# Designing a minibinder against CutA

How can a small helical protein grip a surface rich in groups that water already satisfies? The site on the bacterial divalent-cation tolerance protein CutA mixes amides and charged side chains with prolines and aromatic rings, and a binder must compensate for the water it displaces there.

Target sequence: MSLFLVYCPYPTKSQAEQAAKNAVSKKLAVCANIFQSDSIYEWKGELVHDSERVVIFKTIEQKVEELKKFVEENHPYELPAIITFGPSEVNLPYLEWAKGQLL

Starting binder, 74 residues: GKMSSKEIYEEAKKELEKAAEEEGEDASFFMMGILKKYVRASGDEEKRERYRELRKLDPSDLEAFLEILEILFQ

Here is the predicted structure of the unmutated complex.
């Protein structure tokens, strides 16, 4: 068993923090890290600069699909990027702690 | 699709009010999901474009969400 990371940008600090808080309290993630970011992308033929908050949720395999659904359903973007990484190698004491929080 | 703007307004209002009653401090987070759901269900590209601008107001309570809903569907 390993941890999976779920990466998802949010448009505001408030939305990112609420998504993180709710995912952890509902035991869909053991932890979430929140990062300020600048995003550059093309929309309607123009380069756009946005300020975003990236959330990286840490979870176990059994929770990944439920977490992804939770994130999508409550996301302010119509088409949020929800990117899953894993399986991973994790130091055993941390992995055991994470499993204990989610199982 | 099949629902008129008036029907969407009434259904979305009902769900927003329920979230405000049931979710406490987290209500605005869930209300954003509700608003997005109904904007998508409308199938109306003009409403989607307006939603993209209006969500930037970062509404924080039921009154703010109902004002946005009214702009979009009334």
């Amino acid at each position: 068993m390993s941890l999976f990371l779920v990466y998802c940008p949010y448009p505001t600090k408030s939305q990112a923090e609420q998504a993180a808080k709710n995912a952890v309290s509902k035991k869909l993630a053991v932890c979430a890290n929140i990062f300020q970011s600048d995003s550059i992308y093309e929309w309607k033929g123009e380069l756009v600069h946005d300020s975003e908050r990236v959330v990286i949720f840490k979870t176990i395999e059994q929770k990944v699909e439920e977490l992804k659904k939770f994130v999508e359903e409550n996301h302010p973007y119509e088409l949020p990027a929800i990117i899953t990484f894993g399986p991973s190698e994790v130091n055993l004491p941390y992995l055991e702690w994470a499993k204990g929080q989610l199982l | 699709g099949k629902m008129s703007s008036k029907e969407i307004y009434e259904e979305a209002k009902k769900e927003l009010e329920k979230a405000a009653e049931e979710e406490g401090e987290d209500a605005s987070f869930f209300m954003m999901g509700i608003l997005k759901k109904y904007v998508r269900a409308s199938g109306d590209e003009e409403k989607r474009e307006r939603y993209r601008e209006l969500r930037k107001l970062d509404p924080s309570d039921l009154e703010a969400f109902l004002e946005i809903l009214e702009i979009l569907f009334q």

All structures here are computed, and the effect of each mutation is inferred from the modelled interface rather than measured. Mutations are always in the binder, and each trial is compared with the working design, the best one so far.

## Trial 1

What do E49K and Y51L do in helix 3?

Prediction: The pair is very harmful. In the starting binder, Glu49 forms a salt bridge with target Lys44, while Tyr51 hydrogen-bonds to the backbone of target Pro76 and rests against target Glu78. The variant cannot be placed reliably. Charge repulsion and the missing hydroxyl are both plausible causes.

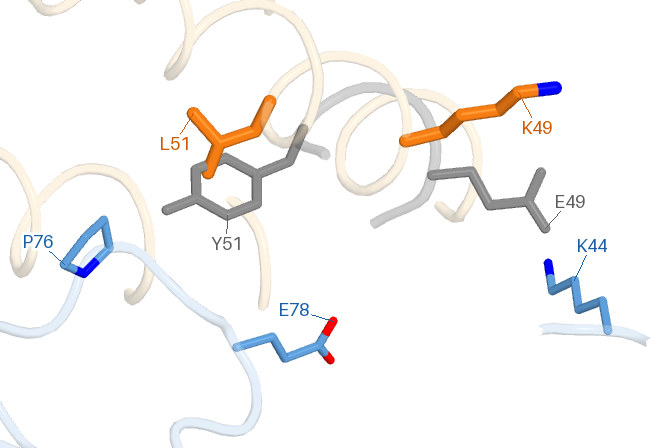
Y51L and E49K near target Lys44, Pro76 and Glu78, with old side chains gray, new ones orange and target residues blue. These views use one predicted model apiece and draw its polar contacts as dashes; the text counts only contacts that most of the models share.

## Trial 2

How does helix 2 respond to F29L and R40E?

Prediction: The variant ranks far worse, and its position is uncertain. Binder Phe29 lies against target Gln18, Ala19, Asn22, Phe70 and Asn74, a patch that leucine may fill less well. Binder Arg40 pairs with target Glu72 and bonds to the backbone of target Glu78, so glutamate would bring like charges together.

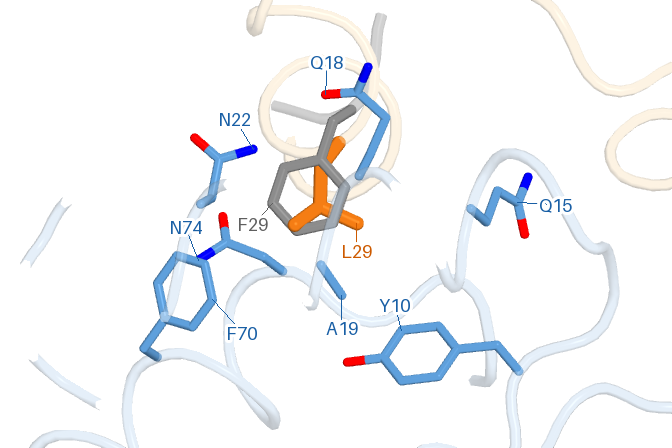
F29L among target Gln18, Ala19, Asn22, Phe70 and Asn74.

## Trial 3

What follows from A27N in a loop and R55Y in helix 3?

Prediction: Together they are very helpful, and both enter the working design. Binder Asn27 hydrogen-bonds to target Asn22, where alanine had no lasting partner. Binder Tyr55 keeps arginine's contacts with target Pro76 and Tyr77, reaches target Pro11 and adds a backbone hydrogen bond with target Gln15. Aromatic faces generally suit proline rings, though either mutation could drive the gain. Elsewhere, binder Glu23 gains a salt bridge to target Lys26, and binder Asp26 loses one to target Lys21.

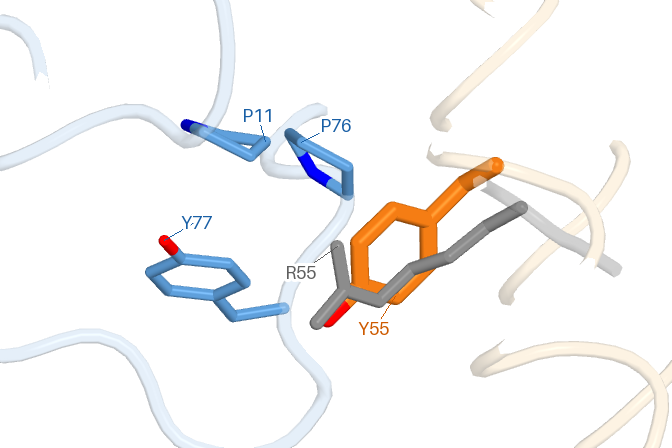
R55Y beside target Pro11, Pro76 and Tyr77.

## Trial 4

What happens with F29R, Y51L and R52E?

Prediction: This combination ranks far worse, with no dependable arrangement on the target. It puts a charge in place of binder Phe29's ring, removes the hydroxyl facing target Pro76, and turns the salt-bridge partner of target Glu78 into another acid. Any of these could be responsible.

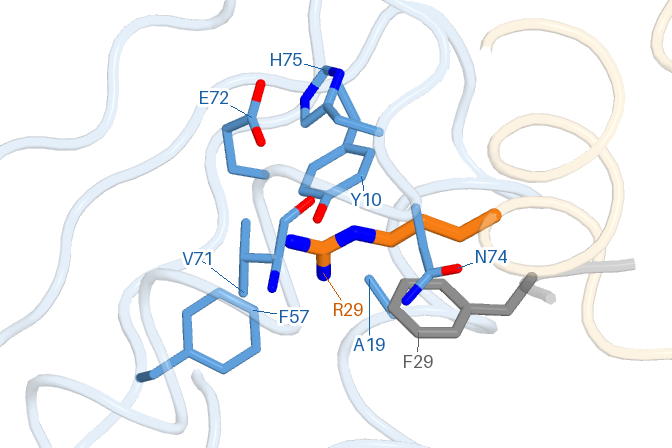
F29R laid onto the earlier design's pose, near target Tyr10, Ala19, Asn74 and His75.

## Trial 5

How do K36S, R48P and Y51M fare?

Prediction: They are strongly harmful, and the binder's placement becomes unclear. Binder Lys36 hydrogen-bonds to the backbone of target Glu72, His75 and Tyr77, which serine is probably too short to reach. Proline cannot keep binder Arg48's salt bridge to target Glu78 and may distort helix 3, while methionine lacks tyrosine's hydroxyl.

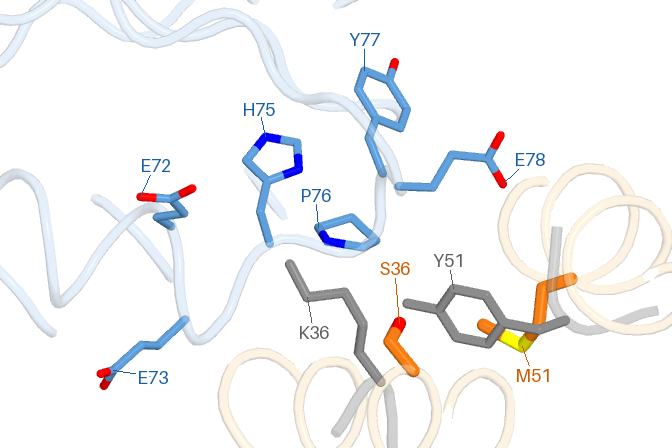
K36S and Y51M with target Glu72, His75, Pro76, Tyr77 and Glu78.

## Trial 6

What is the effect of F29I, G33H and R52V?

Prediction: The design ranks far worse, and no trustworthy complex emerges. Binder Gly33 only grazes target Glu73 and Asn74, but histidine may need more room than is available. Isoleucine also replaces the flat ring of binder Phe29, and valine gives up the salt bridge to target Glu78.

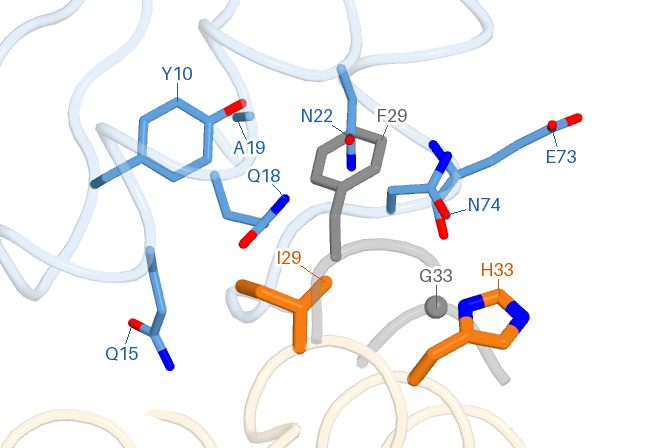
F29I and G33H near target Gln18, Asn22, Glu73 and Asn74.

## Trial 7

What comes of G33A with Y55L?

Prediction: The pair is very harmful. Binder Ala33 gains contact with target Asn74, but binder Leu55, while still touching target Pro76 and Tyr77, loses target Pro11 and the backbone bond with target Gln15. The binder's Asn27 hydrogen bond and Glu23 salt bridge also disappear. Leucine may be too small to span both prolines, although alanine could share the blame.

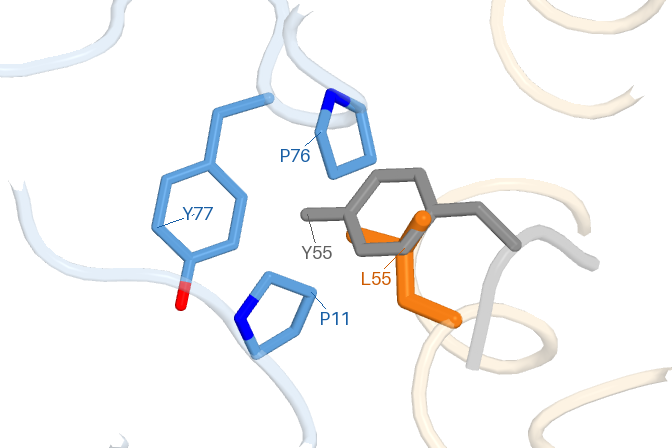
Y55L beside target Pro11, Pro76 and Tyr77.

## Trial 8

What do E21K, A41K and S42V do in helices 1 and 2?

Prediction: They are helpful, and all three join the working design. None of these positions touches the target consistently, before or after, and binder Tyr51 loses its packing against target Pro76 while keeping its hydrogen bond. The contacts do not explain the gain. Added positive charge or an effect on the binder's own fold might contribute.

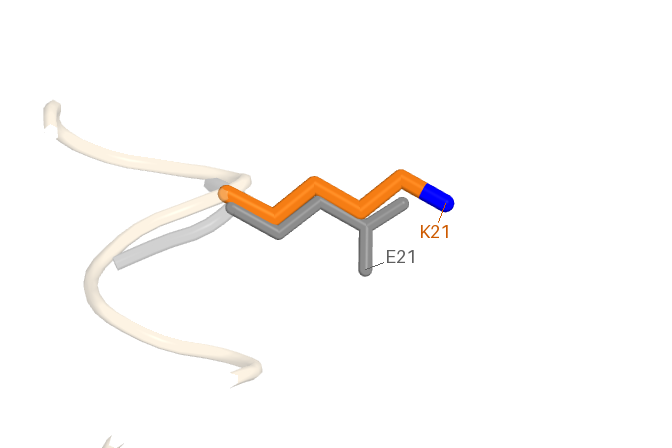
E21K, with no target residue close enough to be drawn.

## Trial 9

How does the design respond to E23Y, D58E and P59V?

Prediction: It ranks far worse. Binder Tyr23 merely brushes target Lys26, where glutamate made a salt bridge. Binder Asp58 hydrogen-bonds to target Thr12 and Gln15, whereas Glu58 only skims target Thr12 and Ser14, suggesting that length matters even when charge is kept. Binder Val59 loses proline's faint contact with target Gln15.

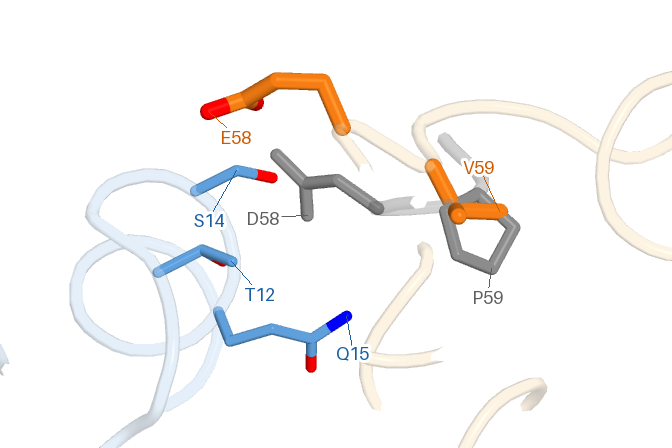
D58E and P59V near target Thr12, Ser14 and Gln15.

## Trial 10

What happens when helix 2 takes S28Q and F30M?

Prediction: These mutations are strongly harmful. Binder Gln28 trades serine's backbone bond with target Gln18 for a hydrogen bond to target Ser14 and wider packing. Binder Phe30 covers target Asn22, Lys26 and Phe70, while methionine retains only the last. The new contacts apparently fail to make up for those lost.

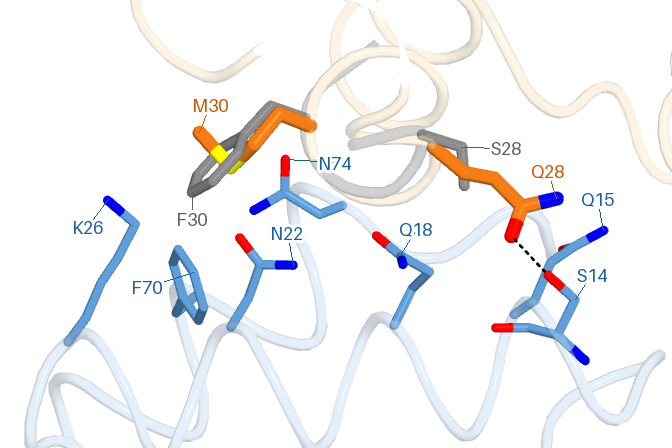
F30M and S28Q with target Ser14, Gln18, Asn22, Lys26 and Phe70.

## Trial 11

Where do G33F and K36L leave the design?

Prediction: It ranks far worse and has no well-defined position on CutA. Leucine's side chain cannot donate the hydrogen bonds that binder Lys36 gives to the target backbone. Phenylalanine in place of glycine may also crowd target Glu73 and Asn74.

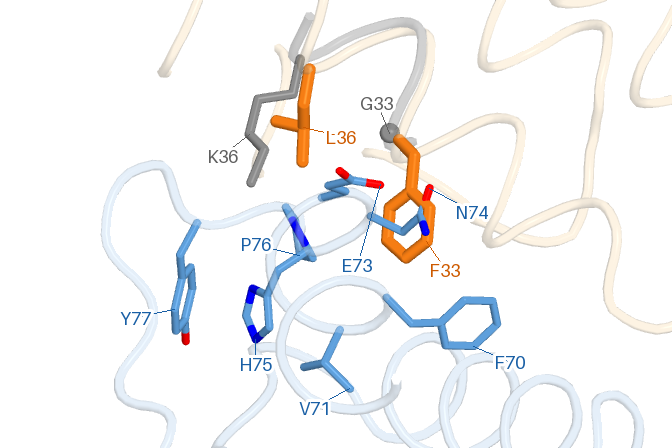
K36L and G33F laid onto the earlier design's pose, near target Glu73, Asn74, His75 and Tyr77.

## Trial 12

What is the effect of F29S with M32R?

Prediction: The effect is very harmful, leaving the docking unresolved. Serine offers little of the surface of binder Phe29, and arginine brings a charge to where binder Met32 leans on target Pro76. Both probably erode the nonpolar packing of helix 2.

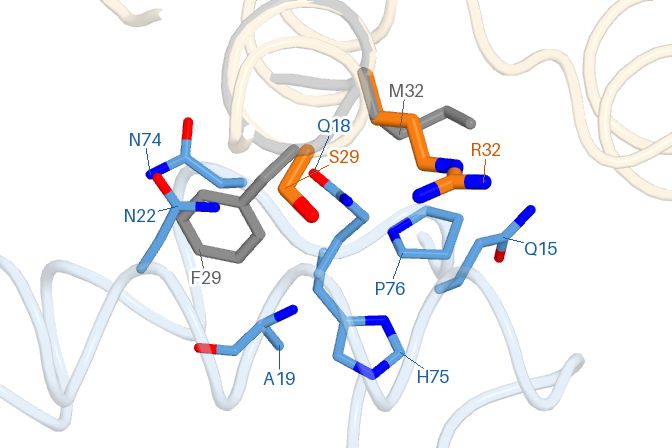
F29S and M32R laid onto the earlier design's pose, near target Ala19, Asn22, Asn74 and Pro76.

## Trial 13

How do F29I, M32H and R48H fare?

Prediction: Together they rank far worse. Binder Ile29 gains a backbone bond with target Gln18 but loses the ring's contacts with target Asn22 and Phe70. Binder His32 keeps target Pro76 and bonds to target Gln15, while binder His48 replaces the salt bridge to target Glu78 with a hydrogen bond. Extra polar bonds may be poor compensation for lost aromatic packing and charge pairing.

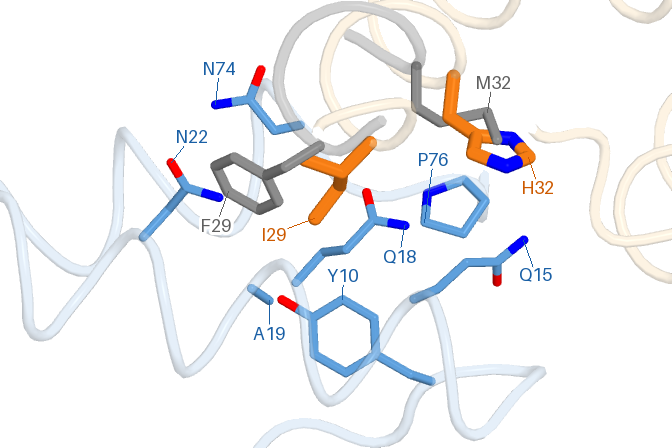
F29I and M32H among target Gln15, Gln18, Asn22, Asn74 and Pro76.

## Trial 14

What follows from M32D, R48Q and D58L?

Prediction: The set is strongly harmful, and the modelled complex is unreliable. Aspartate puts a charge beside the nonpolar ring of target Pro76, glutamine removes a positive partner of target Glu78, and leucine's side chain cannot hydrogen-bond to target Thr12 or Gln15. Their separate costs are unknown.

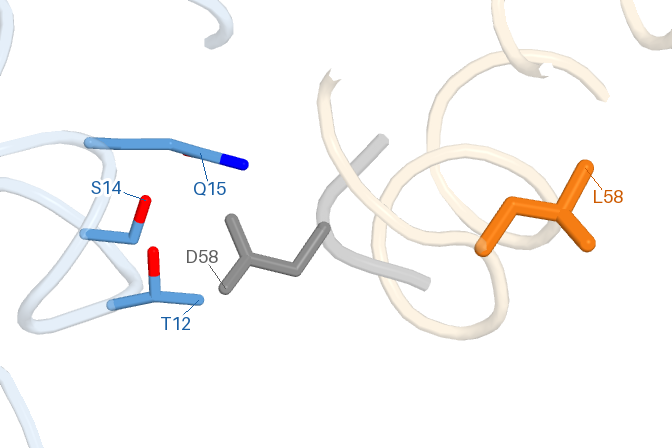
D58L laid onto the earlier design's pose, beside target Thr12, Ser14 and Gln15.

## Trial 15

What do N27S, F29N and Y55R do together?

Prediction: The result ranks far worse. Binder Ser27 loses the hydrogen bond to target Asn22. Binder Asn29 bonds to that residue and to the backbone of target Asn74, but covers less surface and leaves target Phe70. Binder Arg55 gives up target Pro11 and Gln15. Removing two aromatic rings plausibly outweighs the new hydrogen bonds.

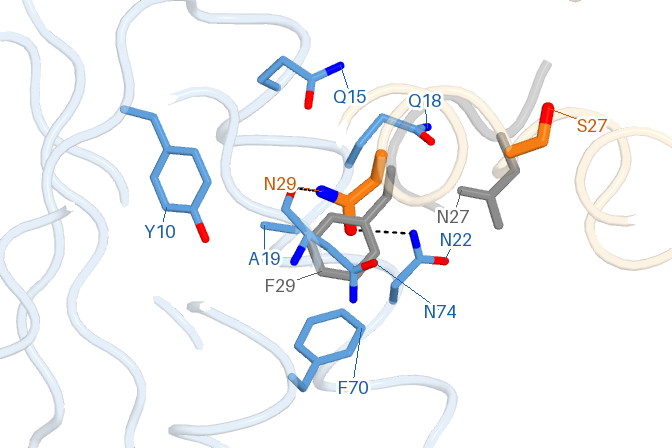
F29N and N27S near target Gln18, Ala19, Asn22, Phe70 and Asn74.

## Trial 16

What comes of E23I with K36R?

Prediction: The pair is very harmful. Binder Ile23 loses the salt bridge to target Lys26, and binder Ser28 loses its backbone bond with target Gln18. Yet binder Arg36 keeps lysine's backbone partners, adds target Glu73 and forms a salt bridge with target Glu72. The contacts do not clearly explain so large a drop, and arginine alone cannot be blamed.

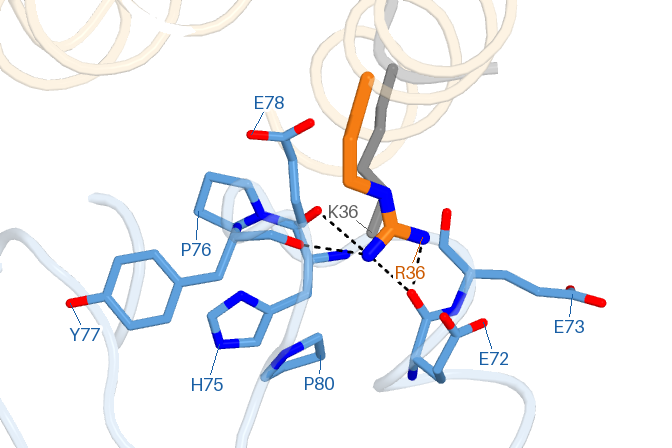
K36R with target Glu72, Glu73, His75, Pro76 and Tyr77.

## Trial 17

How does the design respond to D26L and K36H?

Prediction: It ranks far worse, without settling on a clear orientation. Histidine is shorter than lysine and usually neutral, so it probably serves the target's backbone carbonyls poorly. Binder Asp26 hardly meets target Gln18, but leucine there could alter the binder loop.

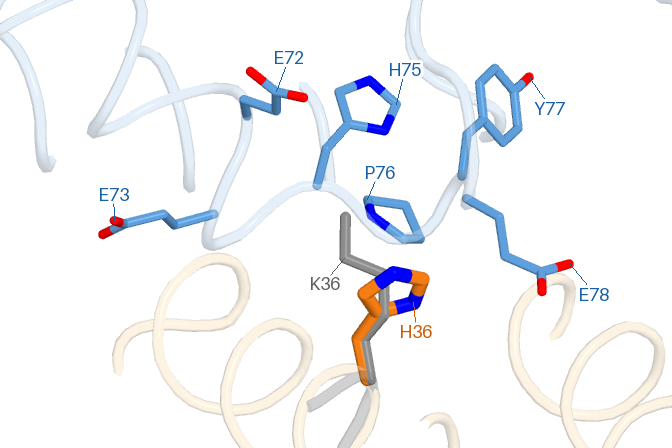
K36H laid onto the earlier design's pose, near target Glu72, His75 and Tyr77.

## Trial 18

What happens with L16I and S28T?

Prediction: The variant ranks better and becomes the working design. Binder position 16 has no lasting target contact with either side chain. Binder Thr28 keeps serine's backbone hydrogen bond with target Gln18, and binder Asp26 gains one with the same residue. A subtle adjustment of the loop is possible, and either mutation could cause it.

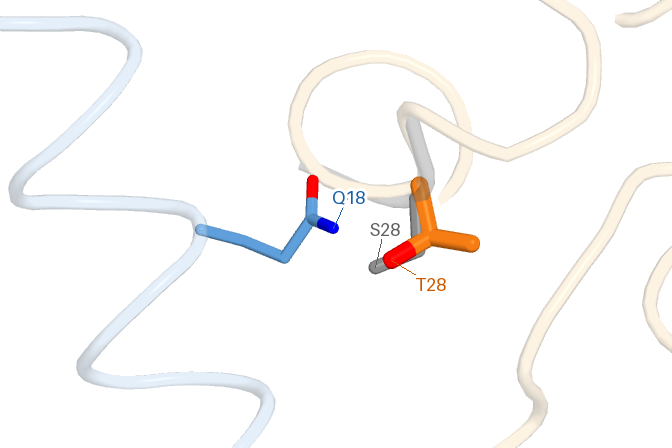
S28T beside target Gln18.

## The final design

The best design comes from trial 18 and ranks far better than the start. It carries L16I, E21K, A27N, S28T, A41K, S42V and R55Y.

Final sequence: GKMSSKEIYEEAKKEIEKAAKEEGEDNTFFMMGILKKYVRKVGDEEKRERYRELYKLDPSDLEAFLEILEILFQ

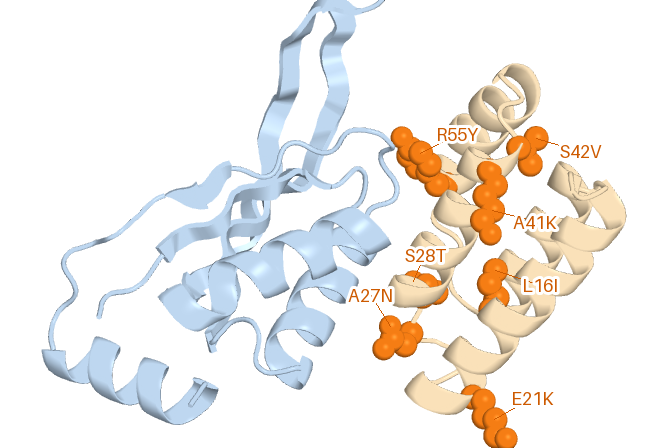
The whole final complex, with the target pale blue, the binder pale orange and side chains that differ from the start as orange spheres.

## What CutA wants from a binder

Every trial combines mutations, so preferences at single positions are inferences.

The predictions favor broad aromatic side chains at three binder positions: Phe29 between the target helices bearing Ala19 and Phe70, Phe30 against target Asn22, Lys26 and Phe70, and Tyr55 across target Pro11, Pro76 and Tyr77. Binder Met32 adds nonpolar contact with target Pro76.

Around these, they favor polar groups of suitable reach. Binder Lys36, Arg40 and Tyr51 donate hydrogen bonds to the target backbone between Glu72 and Glu78. Binder Asp26, Asn27 and Thr28 engage target Gln18 and Asn22, while the binder's short Asp58 meets target Thr12 and Gln15. Complementary charges pair binder Glu23 with target Lys26, and binder Arg52 with target Glu78.

The predictions disfavor variants that replace the aromatic rings, reverse paired charges, substitute binder Lys36 or enlarge binder Gly33. New contacts do not guarantee a better ranking when established ones are lost, while mutations away from the interface can still be predicted to help.